# Antibody substitutions against a MoaD/ThiS family protein

The target is a MoaD/ThiS family protein from Candidatus Verstraetearchaeota.

Target sequence: MRVKVSYLSILRDATGVKEEEIQLEEGSTVEDLIGFLIEKYGEKVRRLLTDSEIEQGIMITLDGVLLSKADMKNPISDGSEVLIGLPPFGG

Starting antibody Fv, with heavy (HC) and light (LC) chains each numbered sequentially: VH: EVKLHQSGAELVNPGASVKISCKAPGYAIEYLLIEWVKQRPGHGLEWIGEIYAKIGYLNYNEKFKDKATFTADTSSNTAYMQLSSLTSDDSAVYYCAKYNEWYWGQGTTVTVSS VL: DIELTQSPSSMYASLGERVTITCKASQDINDNLNWFQQKPGKSPKTLIYHADDLADGVPSRFSGSGSGQDYSLIISSLEFEDMGIYYCLQTKSNTLTFGGGTKLELK

Predicted structure:
Amino acid sequence: MRVKVSYLSILRDATGVKEEEIQLEEGSTVEDLIGFLIEKYGEKVRRLLTDSEIEQGIMITLDGVLLSKADMKNPISDGSEVLIGLPPFGG
Amino acid sequence: EVKLHQSGAELVNPGASVKISCKAPGYAIEYLLIEWVKQRPGHGLEWIGEIYAKIGYLNYNEKFKDKATFTADTSSNTAYMQLSSLTSDDSAVYYCAKYNEWYWGQGTTVTVSS
Amino acid sequence: DIELTQSPSSMYASLGERVTITCKASQDINDNLNWFQQKPGKSPKTLIYHADDLADGVPSRFSGSGSGQDYSLIISSLEFEDMGIYYCLQTKSNTLTFGGGTKLELK
């Protein structure tokens, strides 16, 4: 299944791209995707996307819906869009 | 620091297959982005591809797409690369490495006999 | 694929000498370049990531510089233990590619 990941502000700088498409196995969750992105982009992204940083300021949406920490364990659907970055209202 | 441990040297016949293992003691292998690299004398380092098993992510260098197959077994906590249809050109040292920090395994020498 | 051209392919240098090894990419790789050292019979060891970030435990005589398509590894004062082959790697594209290597030998 395919997922589009879009990056805002500091995440765009940390990853060096505006967006990318990733192939995932069915049943993969947002948490699993975040784990992959941390391994792909390294320490800069790891520091921004740790559980404590997500709760303190980094916004993650799935198909336009803002995710809580508990929502990270929900499966991703084929063709979904994930947005990651600092929200306009701060954290 | 991650320490990667690979399986031992292989002496194999042409046309056969070989399966090289890679372990990271203390880490769940499915949560690591694992790179596979080939080194023949005089040819430097060649990137074969990578695997992130937790999401089933596979990315092969097109040159090796029909030669190498990556898998991981969560029950044995081991990543594998299988090389098929071996020829003398496949005689090399093969490395696994962790992406980003690039901690390298000790290498596995494959020798394809004539 | 992004091609990396390393220069020189081999060189001799004296202890205490400043050594510069270059890596030229066929297109802009936006600092997505790593440097590795490989000593005879050993696995590669990471020296520099992201063009100029020194890896942990690597002596400060090593540094990286460059941007865009042109990158350099610098050894400010060569030591005996610095002999070996040096490789660059680009991680900008989905297909990773290594440079051809630079063999560094003592005079």

All structures and binding outcomes here are computational estimates, and none has been measured.

## Design 1

With HC Y31H, HC Y99R and LC T91D, the antibody is predicted to bind much more tightly than the starting design. In CDR-H3, HC Tyr99 rests against target Lys40, whereas arginine hydrogen-bonds to that residue's backbone, plausibly suiting a carbonyl exposed near the helix end. LC His50 also gains contact with target Lys44. HC position 31 still only grazes target Glu39, and LC position 91 makes no lasting contact. The three substitutions share the credit, and this design becomes the parent.

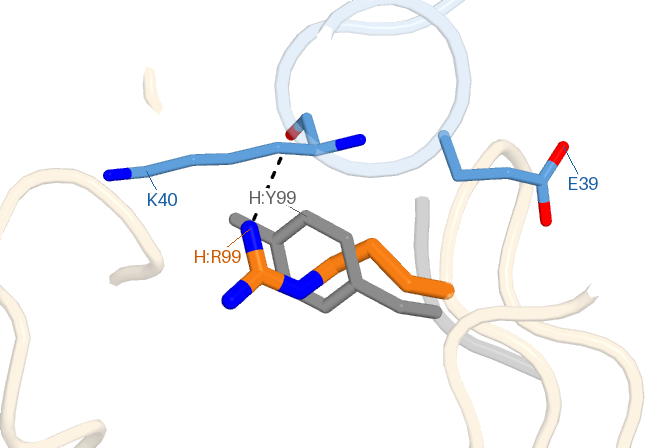
HC Y99R beside target Glu39 and Lys40, with the old side chain gray, the new one orange and target residues blue. Dashes in these pictures mark polar contacts in a single prediction; the discussion ignores those that don't recur across predictions.

## Design 2

Adding HC E101P, LC N32S and LC K92H increases predicted affinity. In CDR-L3, LC Lys92 only brushes target Gly16 and Val17, while histidine settles against Gly16, perhaps because a flat ring suits exposed loop backbone. LC Ser32 comes just within reach of target Lys44. HC Pro101, like the glutamate before it, makes no stable contact but may stiffen CDR-H3. Elsewhere, HC Asn100 gains a hydrogen bond to the target Lys40 backbone, and LC Asn30 meets target Gly16. This design is the new parent.

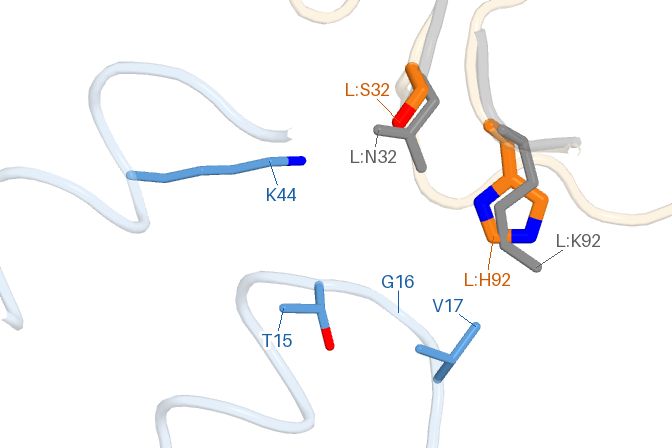
LC K92H and LC N32S with target Thr15, Gly16, Val17 and Lys44.

## Design 3

HC Y52F, HC I55L and HC Y57L, all in CDR-H2, give a design predicted to bind worse than the parent. HC Phe52 still covers target Gly35, Phe36 and Glu39 but lacks the hydroxyl that bonds to the Phe36 backbone. HC Leu55 trades target Ser28 for target Leu33, and the smaller HC Leu57 loses target Ile22. These small losses may add up, and the parent is kept.

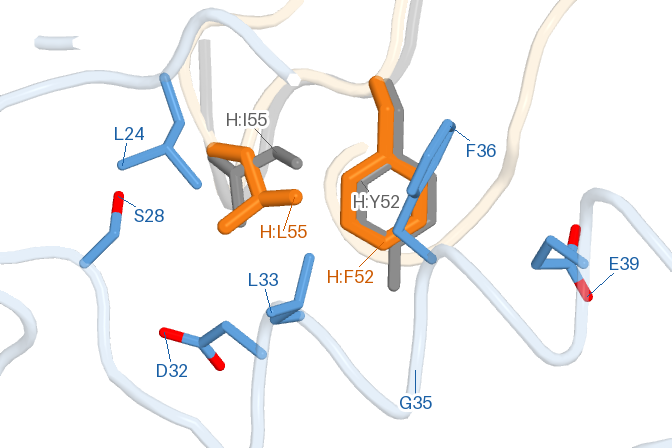
HC I55L and HC Y52F with target Leu24, Ser28, Leu33, Phe36 and Glu39.

## Design 4

Predicted affinity decreases with HC Y52F, HC G56S and LC N94G. The hydrogen bond from HC position 52 to target Phe36 again disappears, and LC Gly94 gives up a marginal contact with target Lys40. HC Ser56 hydrogen-bonds to target Glu25, which glycine only skims, but this apparently does not compensate.

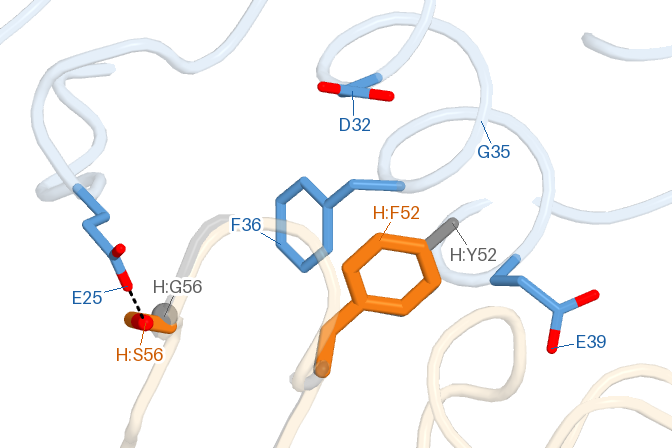
HC Y52F and HC G56S with target Glu25, Gly35, Phe36 and Glu39.

## Design 5

A design carrying HC Y52A, HC I55M and LC N30P is predicted to bind much more weakly. HC Ala52 retains only its contact with target Phe36, probably leaving the helix face around Gly35 and Glu39 uncovered. HC Met55 exchanges target Ser28 for target Leu33, and LC Pro30 preserves the contact with target Gly16.

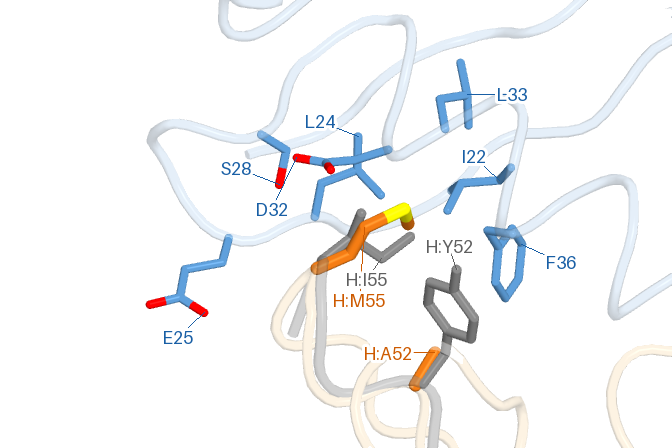
HC I55M and HC Y52A with target Leu24, Ser28, Leu33 and Phe36.

## Design 6

HC H31K, HC R99D and LC N30Y sharply decrease predicted affinity. HC Asp99 loses arginine's hold on target Lys40 and lies near target Glu39, where like charges may repel. LC Tyr30 loosens the contact with target Gly16, while HC position 31 remains peripheral. The losses extend to HC Leu33, which gives up target Phe36 and its backbone hydrogen bond to Glu39, and to HC Tyr57, which leaves target Ile22.

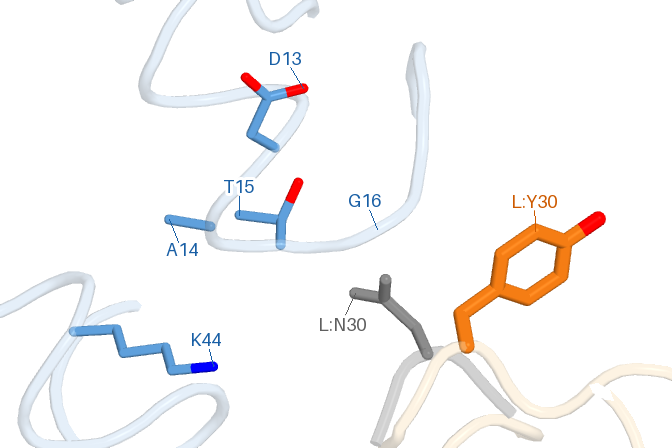
LC N30Y near target Asp13, Ala14, Thr15, Gly16 and Lys44.

## Design 7

Combining HC Y52F, HC K54N and HC I55H gives far worse predicted binding, with no reliable model of the complex. In the parent, HC Lys54 lies against target Asp32, and HC Ile55 fits among target Leu24, Ser28, Asp32 and Phe36. Removing a complementary charge and placing a polar ring in that partly hydrophobic site could both contribute.

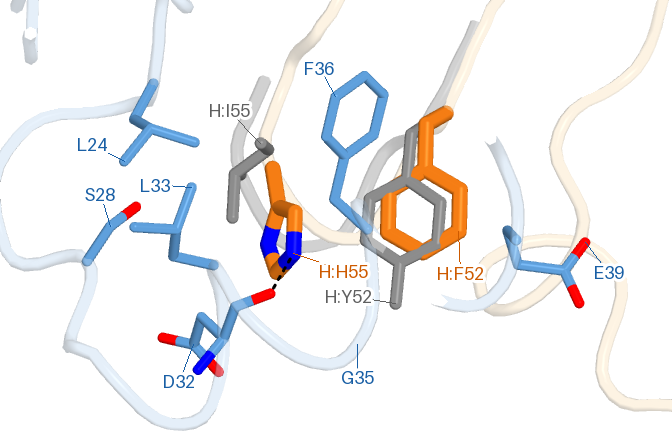
HC I55H and HC Y52F with target Leu24, Asp32, Phe36 and Glu39.

## Design 8

With HC H31Y, HC W102N and LC N94D, the antibody is predicted to bind much worse. LC Asp94 turns a glancing contact with target Lys40 into a salt bridge, and HC position 31 stays marginal. However, the binding orientation shifts, HC Tyr52 loses its hydrogen bond to target Phe36, and LC His92 leaves target Gly16. HC position 102 has no consistent target contact as either residue, so any effect there is probably indirect.

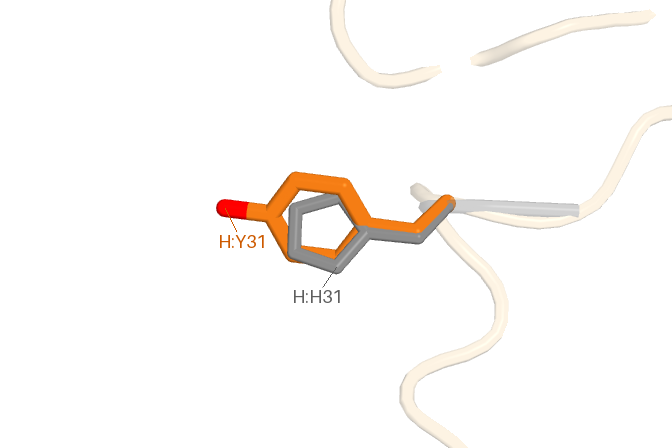
HC H31Y, with no target residue close enough to be drawn.

## Design 9

Predicted affinity decreases steeply with HC L32V, HC Y52H and HC I55F, and the complex cannot be modelled with confidence. HC Leu32 only grazes target Glu39 in the parent, making the CDR-H2 substitutions likelier causes. Histidine may cover the target helix less well than tyrosine, and phenylalanine may crowd the site beside target Leu24 and Phe36.

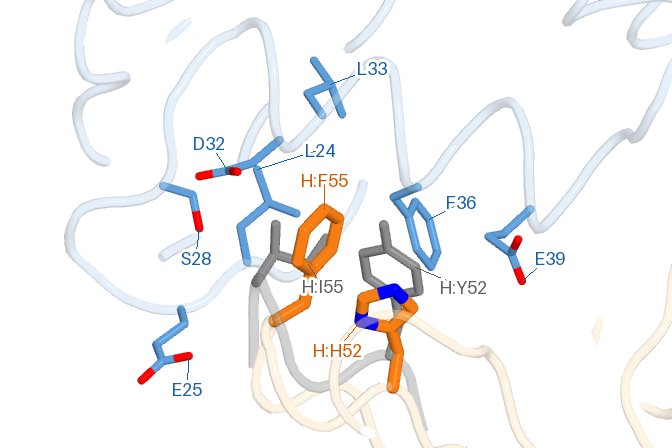
HC I55F and HC Y52H with target Leu24, Glu25, Phe36 and Glu39.

## Design 10

HC Y52M, HC I55D and LC H92Q yield a design predicted to bind far more weakly, with no dependable placement on the target. The parent's rings against target Phe36 and Gly16 are both removed. HC Asp55 would also put a negative charge between hydrophobic residues and target Asp32, which is probably unfavorable.

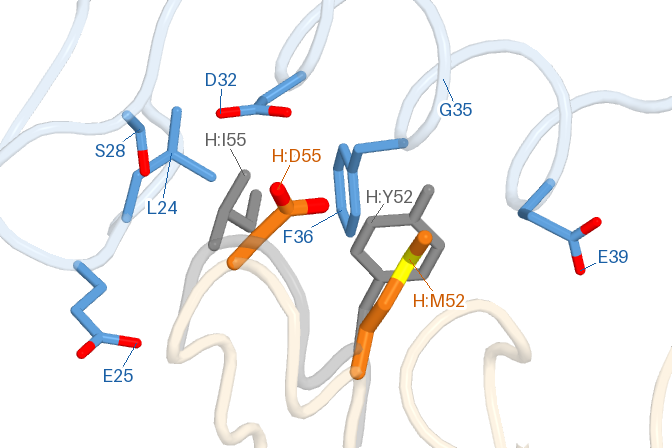
HC I55D and HC Y52M with target Leu24, Asp32, Phe36 and Glu39.

## Design 11

The combination of HC Y52S, HC K98N and LC S32E greatly decreases predicted affinity. HC Ser52, like alanine, reaches only target Phe36, and HC Ile55 loses target Ser28. In CDR-H3, the salt bridge from HC Lys98 to target Glu39 becomes a hydrogen bond from neutral asparagine. LC Glu32 forms a salt bridge with target Lys44, but this peripheral gain evidently cannot offset the central losses.

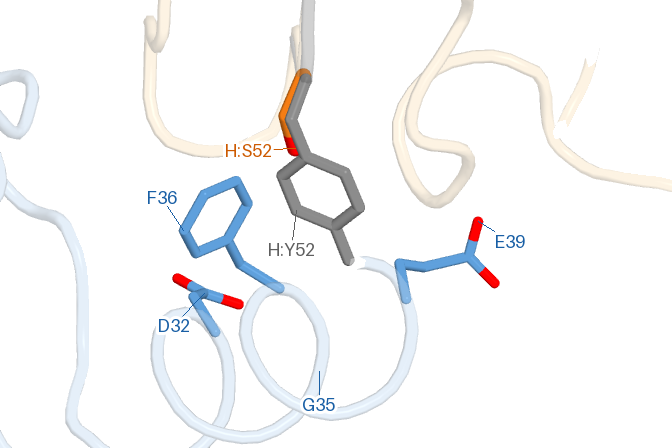
HC Y52S with target Asp32, Gly35, Phe36 and Glu39.

## Design 12

With HC L33F, HC Y57G and LC H92N, predicted binding is much weaker. In CDR-H1, HC Phe33 keeps leucine's contacts with target Phe36, Glu39 and Lys40 but not its backbone hydrogen bond to Glu39. HC Gly57 loses target Ile22 and Phe36, and LC Asn92 loses target Gly16. HC Tyr52 also leaves target Gly35 and the HC Lys98 salt bridge breaks, suggesting a disturbed fit along the helix.

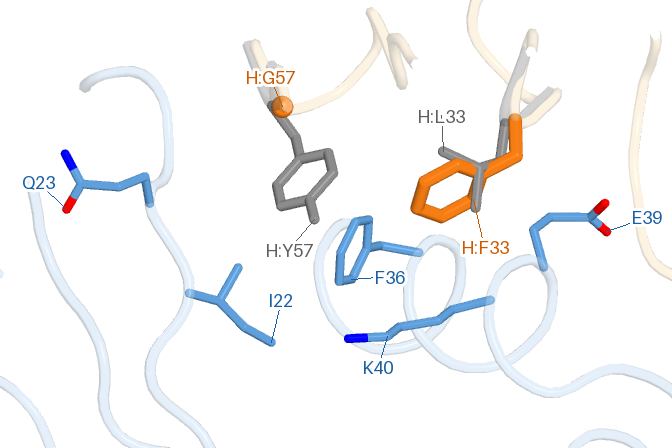
HC L33F and HC Y57G with target Ile22, Gln23, Phe36, Glu39 and Lys40.

## Design 13

A design with HC L33I, HC R99W and LC H92N is predicted to bind far worse, and its position on the target is uncertain. Isoleucine branches closer to the backbone than leucine and may fit poorly against the target helix. Tryptophan probably cannot reproduce arginine's bond to target Lys40, although no model confirms either explanation.

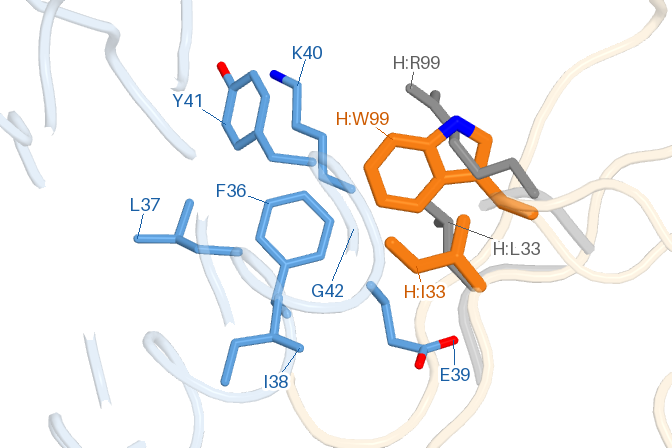
HC L33I and HC R99W laid onto the parent's pose, near target Phe36, Glu39, Lys40 and Tyr41.

## Design 14

HC H31Y, LC D53E and LC N94D leave predicted affinity essentially unchanged, and the parent is kept. LC Asp94 again forms a salt bridge with target Lys40, while HC position 31 stays marginal and LC position 53 makes no lasting contact. HC Tyr52 loses its hydrogen bond to target Phe36, so that bond appears dispensable in this setting. Design 8 shares two of these substitutions, which points to HC W102N as its likely problem, perhaps through lost support for CDR-H3.

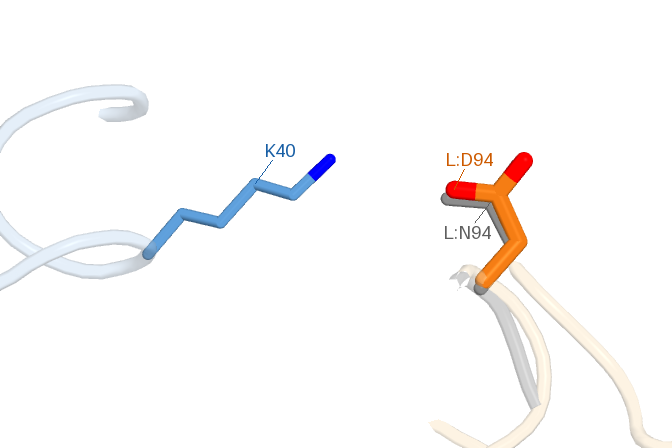
LC N94D with target Lys40.

## Design 15

HC H31N, HC L33Y and HC R99D cause a large decrease in predicted affinity, and no trustworthy complex emerges. Tyrosine may be too bulky for the space that HC Leu33 fills against target Phe36, Glu39 and Lys40. As in design 6, HC Asp99 removes the arginine that bonds to the target backbone.

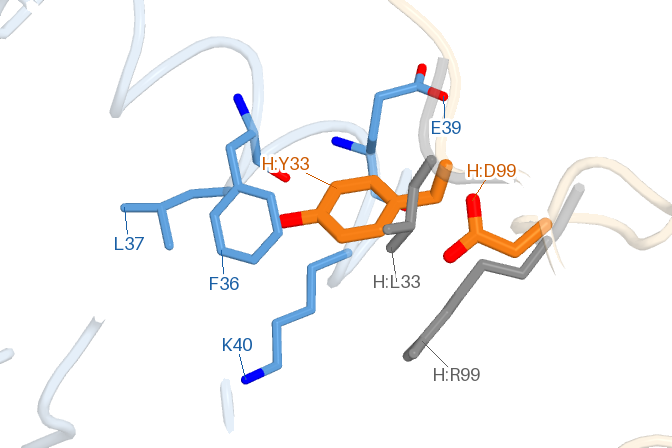
HC L33Y and HC R99D laid onto the parent's pose, near target Phe36, Leu37, Glu39 and Lys40.

## Design 16

With HC L33K, HC G56A and LC N30E, the antibody is predicted to bind much more weakly, again without a credible binding geometry. HC Lys33 would bring a positive charge against target Phe36 and Lys40, a plausible liability. The effects of HC Ala56 near target Glu25 and LC Glu30 near target Gly16 cannot be separated from it.

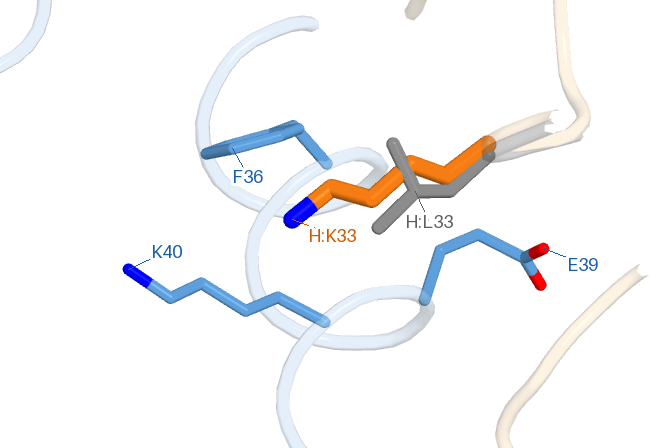
HC L33K laid onto the parent's pose, near target Phe36, Glu39 and Lys40.

## What the predictions favor

Design 2 is the best overall and is predicted to bind much more tightly than the start, with a confidently modelled interface. It carries HC Y31H, Y99R and E101P, and LC N32S, T91D and K92H.

Final sequence: VH: EVKLHQSGAELVNPGASVKISCKAPGYAIEHLLIEWVKQRPGHGLEWIGEIYAKIGYLNYNEKFKDKATFTADTSSNTAYMQLSSLTSDDSAVYYCAKRNPWYWGQGTTVTVSS VL: DIELTQSPSSMYASLGERVTITCKASQDINDSLNWFQQKPGKSPKTLIYHADDLADGVPSRFSGSGSGQDYSLIISSLEFEDMGIYYCLQDHSNTLTFGGGTKLELK

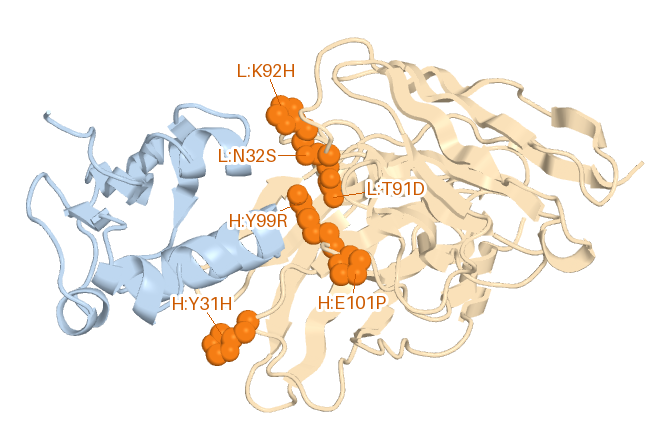
The final complex, with the target pale blue, the binder pale orange and side chains that differ from the start as orange spheres.

Because substitutions come in groups, preferences at single positions are inferences. The interface centers on the target helix bearing Phe36, Glu39 and Lys40. The predictions favor leucine at HC 33 and tyrosine at HC 52 to cover it, with isoleucine at HC 55 and tyrosine at HC 57 extending the hydrophobic contact to target Leu24 and Ile22.

Around that core, they favor positive side chains: HC Lys54 beside target Asp32, HC Lys98 paired with target Glu39, and HC Arg99 bonding to the target Lys40 backbone, assisted by neutral HC Asn100. At the edge, LC Asn30 and His92 cover target Gly16, and LC His50 meets target Lys44.

The predictions disfavor replacing HC Leu33 or Tyr52, placing charged or ring-bearing side chains at HC 55, introducing aspartate at HC 99 and, probably, removing HC Trp102. No design that adds a salt bridge to target Lys40 or Lys44 is predicted to bind better, so such pairs do not appear to justify weakening the fit around target Phe36.